# Fitting a nanobody to flagellar protein FliL

This site on the flagellar protein FliL poses a mixed chemical problem. Its helices place nonpolar side chains beside charged ones, and an adjoining loop exposes polar backbone. A binder has to cover the nonpolar surface while supplying partners for the polar groups it shields from water.

Target sequence: MLNITSLKTLLTAILLLSALQSGSALANSGGKEANAGTPTAVLEPFTVNLSSFDRYLQINITLQVASVEAADKIKLYMPVVRHSMIMLLSGKESAQIQNSEGKHALIDEIKERLNGVLGLKEHDGVTDVFFVNFVIQ

Starting nanobody sequence: QVQLVQSGGGLVQAGGSLRLSCAASVRLFGFIGMGWYRQAPGKQRELVADINGADITAYADSGKGRFTISRDNAKNTVYLQMNRLKPEDTAVYYCHATPRSESRPNAWGQGTQVTVSS

Here is the predicted structure of the unmutated complex.
Amino acid sequence: MLNITSLKTLLTAILLLSALQSGSALANSGGKEANAGTPTAVLEPFTVNLSSFDRYLQINITLQVASVEAADKIKLYMPVVRHSMIMLLSGKESAQIQNSEGKHALIDEIKERLNGVLGLKEHDGVTDVFFVNFVIQ
Amino acid sequence: QVQLVQSGGGLVQAGGSLRLSCAASVRLFGFIGMGWYRQAPGKQRELVADINGADITAYADSGKGRFTISRDNAKNTVYLQMNRLKPEDTAVYYCHATPRSESRPNAWGQGTQVTVSS
């Protein structure tokens, strides 16, 4: 069982490492050279305990956003964004999110939750969610 | 046609305070988010403070602890209180609002100059 101090240390270390990596690696990947104008927001990785016994989710998320304003709000509200994501993810059972149907439902929940926090409509806010890494242990 | 009319701003010495105002042509509950951007010469525009439809506020690190966003629904006005101003805060400040209506575009104020002398 992880104590609160160990979890804070792990989250801090992950946040620092991902911040150094996220600015360059994900922005240039993929085969969408013609759509270079669609902004994205890369979230620091999450490691959360699932509601299933002794199960963890390690997940890397990139958000597609409709505008620069949406990306600006994500940066500004990042503590609230991360809190909302942790609460949403830690409430899941591993069986709920292992298959494609469960992952699509999770994507819809993430969009709804984050647009609510950011005060944005979907067509002006978070328009898609990409799971760059999705590992249940 | 939402209009945002800004007031306040001007020249102030470092360490001083200013309050920026942004009056809306419609009631504030017609917005799901309102905020303040700034742009210094030669720099990209920066979101410095925001308040959402649930009155949760957020601040950029550059103004955290010094800037406070608030709203007065009776006056249809959003404020940015800026304390302990630094020369680095010199910029044109713009208010911004996201209408609740799907059919209206985001609204921008005209901008107001804030100049902080050392």

All structures and binding outcomes here are computed, and none is measured. Numbering runs sequentially along each chain, not by an antibody scheme.

At the start, the binder's CDR2 loop lies against target Lys73, Leu76 and Tyr77, with framework residues reaching toward target Glu69. CDR1 meets target Gly119 and Leu120, and CDR3 meets target Lys121. Each variant is built on and compared with the template, meaning the best design so far.

## Ile32Leu and Ala58Thr

The prediction for Ile32Leu with Ala58Thr is sharply reduced binding. In the template, binder Ile32 rests on target Gly119 and Leu120, and binder Ala58 on target Leu76 and Tyr77. The variant has no reliable placement. Either altered shape could spoil the fit, but their effects cannot be separated, and neither replacement is kept.

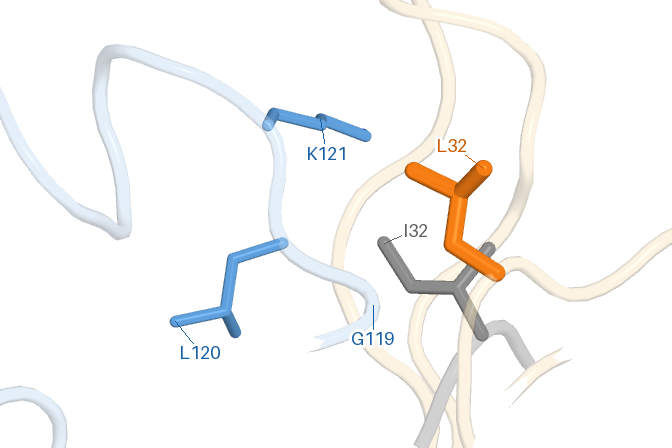
Ile32Leu near target Gly119, Leu120 and Lys121, with the old side chain gray, the new one orange and target residues blue. Each close-up shows one of several predicted models, with close polar atoms joined by dashes; the text goes by what most predictions agree on, which may be fewer bonds.

## Gly33Thr

For the binder carrying Gly33Thr, predicted association is strongly disfavored relative to the template. This CDR1 glycine only grazes target Lys73 and Gly119, yet with threonine no dependable complex emerges. A side chain that branches close to the backbone may crowd the site or distort the loop. Glycine stays.

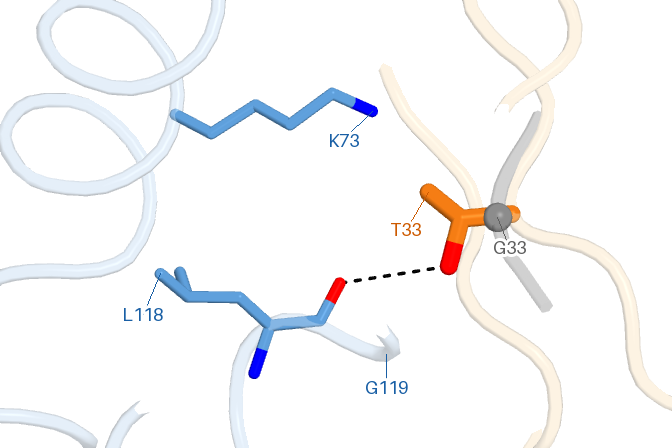
Gly33Thr near target Lys73, Leu118 and Gly119.

## Asn52Leu and Arg100Phe

The computed affinity of the Asn52Leu and Arg100Phe variant appears far lower than the template's. Binder Asn52 hydrogen-bonds through its backbone to target Tyr77 and through its side chain to the backbone of target Val117, while binder Arg100 has no persistent contact. The variant cannot be placed with confidence and is dropped. Leucine's lack of a polar amide is a plausible cause, though not an isolated one.

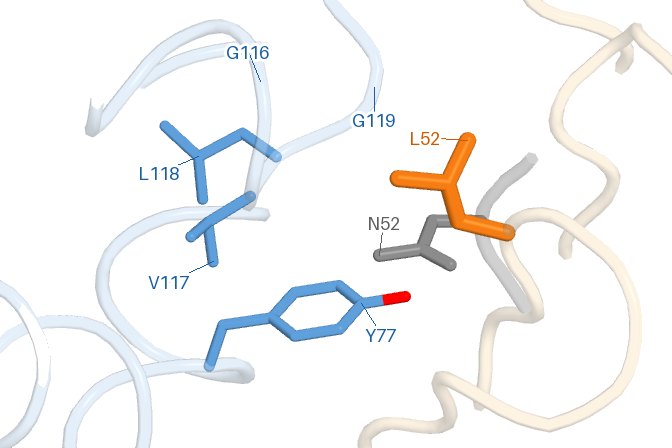
Asn52Leu, laid onto the template's pose, near target Tyr77 and Val117.

## Arg104Ser

Modeling suggests that the binder retains its affinity with Arg104Ser. The CDR3 arginine only brushes target Lys121, so there seems little to lose when serine makes no lasting contact. As the pose shifts, binder His96 meets target Glu69, binder Thr98 meets target Leu120, and binder Ile32 leaves target Gly119. The template is unchanged.

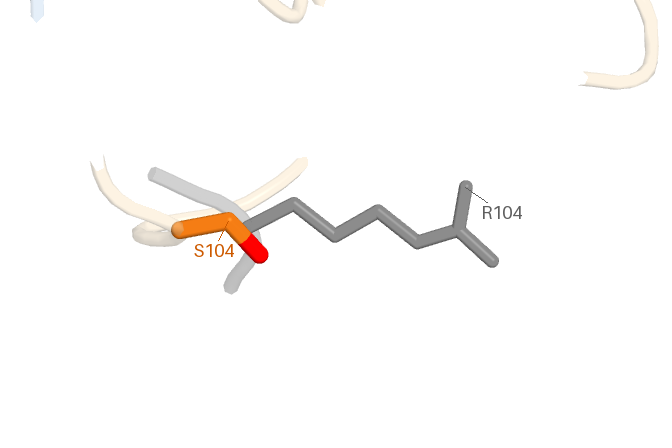
Arg104Ser, with the old binder laid onto the new pose and no target residue close enough to draw.

## Ser101Thr

With Ser101Thr, predicted affinity is maintained. Both residues make a backbone hydrogen bond from CDR3 to target Lys121, which may explain why an extra methyl group matters little. The pose shifts and binder Glu102 adds a backbone bond to the same lysine, without evident benefit. Serine stays.

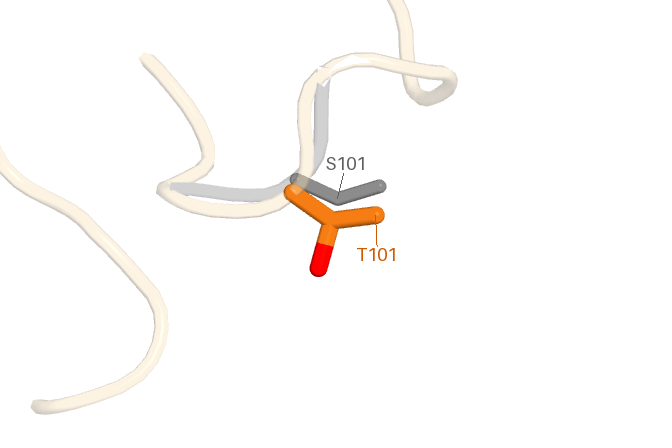
Ser101Thr, with the old binder laid onto the new pose and no target residue in range.

## Ala58Gly

The prediction for Ala58Gly is greatly reduced binding. The replacement removes the CDR2 methyl group that sits against target Leu76 and Tyr77, and no convincing binding arrangement remains. Lost nonpolar packing is a likely reason, perhaps compounded by glycine's flexibility. Alanine stays.

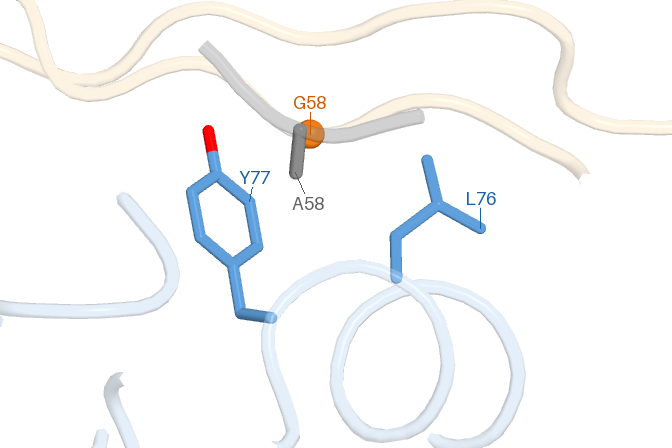
Ala58Gly beside target Leu76 and Tyr77.

## Gly33Asn and His96Met

For the binder carrying Gly33Asn and His96Met, modeled association is disfavored relative to the template. Neither original residue engages the target firmly. Now binder Asn33 lies against target Lys73 and hydrogen-bonds to the backbone of target Leu118, while binder Met96 touches target Glu69.

The pose also moves, bringing binder Glu102 to target His123 and breaking the bond from binder Ser101 to target Lys121. The new contacts may not repay the cost of rearranging, and neither replacement is kept.

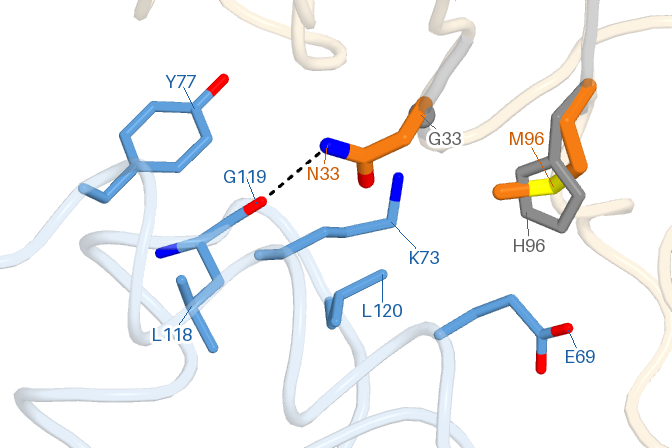
Gly33Asn and His96Met near target Glu69, Lys73 and Leu118, with the old binder laid onto the new pose.

## Glu102Lys

The Glu102Lys variant's computed affinity seems about the same as the template's. The CDR3 glutamate rests on target Lys121, whereas lysine lies against target His123 and makes a backbone hydrogen bond to it. Binder His96 also meets target Glu69. Tolerance of the reversal suggests that charge matters little here. Glutamate stays.

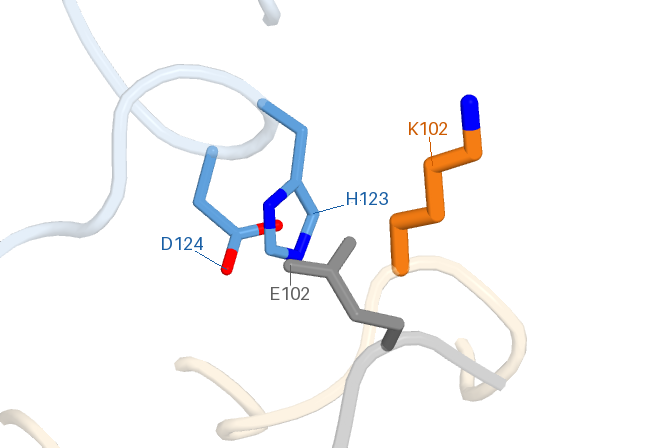
Glu102Lys near target His123 and Asp124, with the old binder laid onto the new pose.

## Asp50Glu

Modeling suggests that the binder loses much of its affinity with Asp50Glu. In CDR2, Asp50 forms a salt bridge with target Lys73 and both touches and hydrogen-bonds to target Tyr77. Glutamate preserves the charge, yet yields no trustworthy pose. Its extra methylene probably carries the carboxylate out of position for these partners, so aspartate stays.

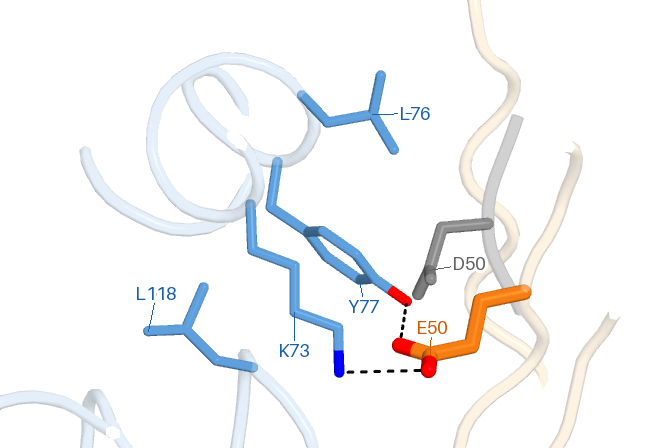
Asp50Glu near target Lys73, Leu76, Tyr77 and Leu118.

## Ala58Ser

With Ala58Ser, predicted affinity worsens greatly. Serine is close to alanine in size, but the variant finds no reliable position on the target. A hydroxyl facing target Leu76 and Tyr77 may give up water without gaining a good partner. Together with the glycine result, this suggests a need for alanine's nonpolar methyl, which is retained.

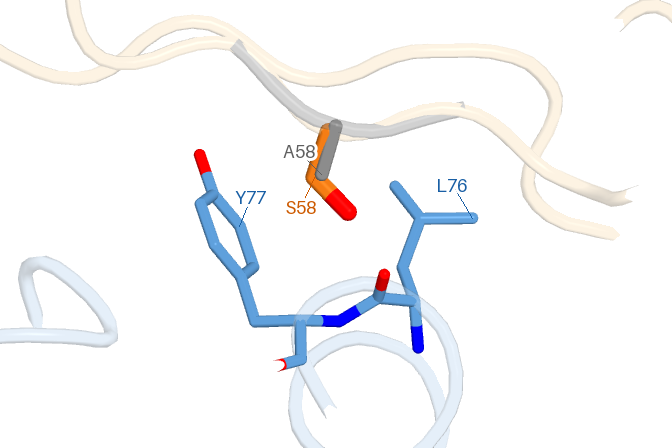
Ala58Ser, laid onto the template's pose, beside target Leu76 and Tyr77.

## Ile32Arg and Arg104Leu

The prediction for Ile32Arg with Arg104Leu is enhanced binding. Binder Arg32 preserves isoleucine's contacts with target Gly119 and Leu120, extends to Lys121, and hydrogen-bonds to the Leu120 backbone. Arginine plausibly suits this loop because its stem can pack while its tip donates hydrogen bonds.

Binder Leu104 makes a backbone hydrogen bond to target Lys121, which the former arginine only skimmed. Neither replacement can take sole credit, and both enter the new template.

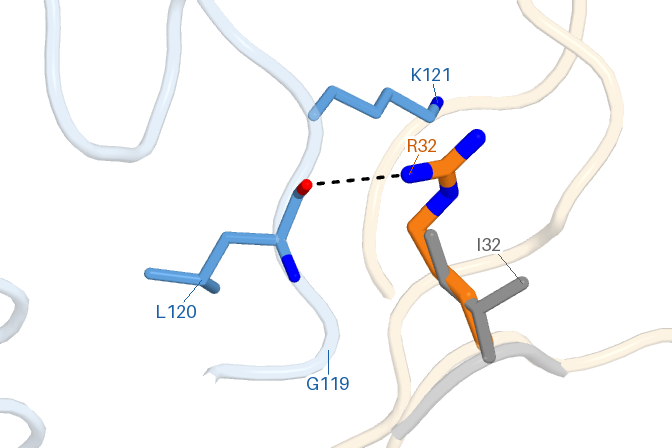
Ile32Arg near target Gly119, Leu120 and Lys121, with the old binder laid onto the new pose.

## Glu102Lys on the updated template

For the updated binder carrying Glu102Lys, predicted association is on par with the template. The pose shifts, and lysine only glances off target Lys121, where glutamate sat more firmly. Again the position seems indifferent to charge, and the replacement is not carried forward.

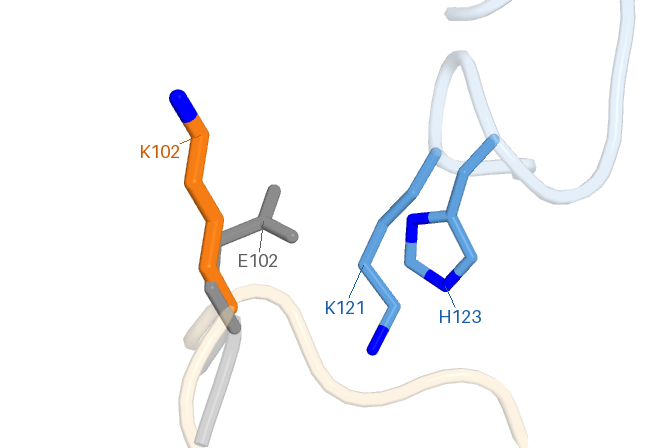
Glu102Lys near target Lys121 and His123.

## Asp55Gly

The Asp55Gly variant's computed affinity appears higher than the template's. Neither residue at this CDR2 position makes a consistent target contact, so contacts do not explain the gain. Glycine might ease a turn in the loop, but that is conjecture. This variant becomes the template.

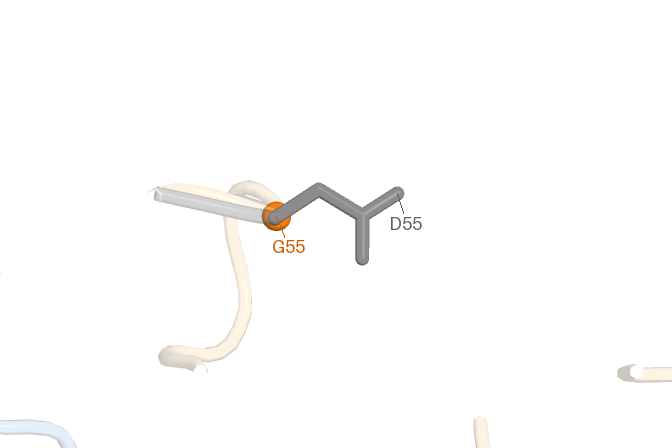
Asp55Gly, with no target residue close enough to draw.

## Thr98Val and Ser101Gly

Modeling suggests that the binder retains its affinity with Thr98Val and Ser101Gly. In CDR3, Val98 keeps threonine's contact with target Lys121 and also reaches Leu120. Binder Gly101 preserves the backbone hydrogen bond to target Lys121, and binder Pro99 adds another. The extra contacts bring no clear advantage, so the template stands.

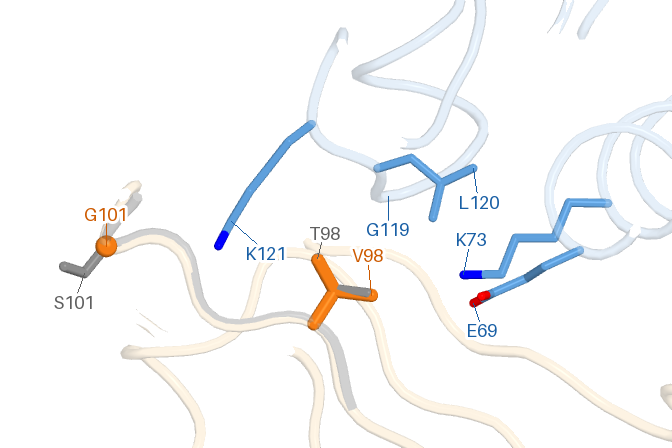
Thr98Val and Ser101Gly near target Leu120 and Lys121, with the old binder laid onto the new pose.

## Ser101Tyr

With Ser101Tyr, predicted affinity worsens. Tyrosine loses serine's backbone hydrogen bond and scarcely reaches target Lys121, although binder Glu102 gains a hydrogen bond to target His123. Since threonine and glycine both preserve the backbone bond, the bulky ring probably displaces this stretch of CDR3. Serine stays.

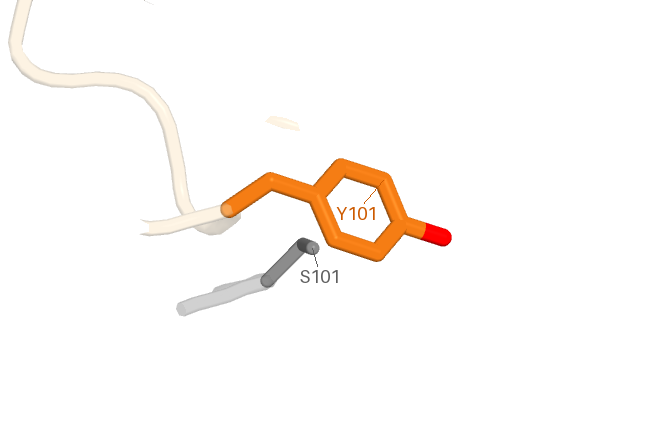
Ser101Tyr, with no target residue near enough to show.

## Ala58Gly and Ser101Gly

The prediction for Ala58Gly with Ser101Gly is sharply reduced binding. Binder Gly101 keeps its backbone bond to target Lys121, but binder Gly58 hardly meets target Leu76 and Tyr77. In the shifted pose, binder Arg32 loses its bond to the target Leu120 backbone, binder Asp50 its packing against target Lys73, and binder Asn106 its bond to target Asp124. Ala58Gly is the likelier cause, given its effect alone on the earlier template. Neither replacement is kept.

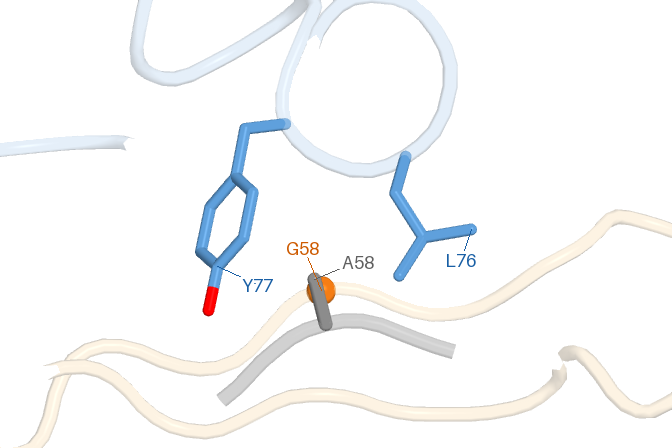
Ala58Gly beside target Leu76 and Tyr77.

## The resulting design

The best design carries Ile32Arg, Asp55Gly and Arg104Leu. It is predicted to bind better than the starting nanobody, with moderate confidence in the modeled interface.

Final sequence: QVQLVQSGGGLVQAGGSLRLSCAASVRLFGFRGMGWYRQAPGKQRELVADINGAGITAYADSGKGRFTISRDNAKNTVYLQMNRLKPEDTAVYYCHATPRSESLPNAWGQGTQVTVSS

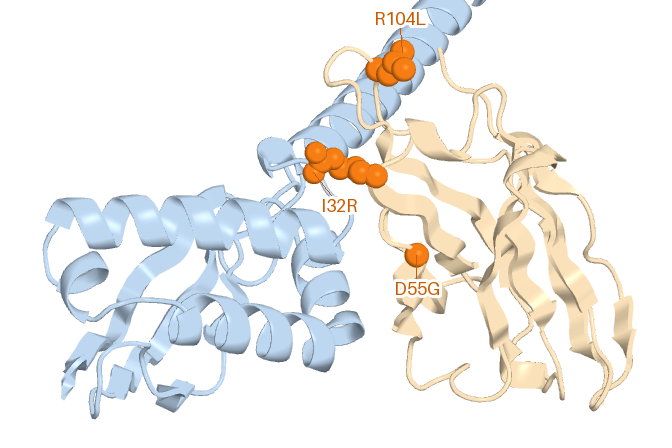
The whole final complex, with the target pale blue, the binder pale orange and side chains that differ from the start as orange spheres.

## What FliL wants from a binder

Against target Lys73, Leu76 and Tyr77, the predictions favor an exact fit: a short carboxylate at binder position 50 and alanine's methyl at 58, with framework Leu47 packing alongside. They also support keeping binder Asn52, whose amide reaches the target Val117 backbone, although its only replacement comes paired with another.

At the target loop from Gly119 to Lys121, the predictions favor packing combined with hydrogen bonds that involve backbone. Binder Arg32 and Leu104 are favored as a pair, and a small residue suits position 101. Binder position 102 accepts either charge, while glycine is preferred to aspartate at 55 despite making no steady contact.

The predictions argue against lengthening binder Asp50, removing or adding polarity to the Ala58 methyl, putting threonine in place of Gly33, or placing a bulky ring at 101. At this site, a conservative replacement can be costly, and added contacts alone do not ensure higher predicted affinity.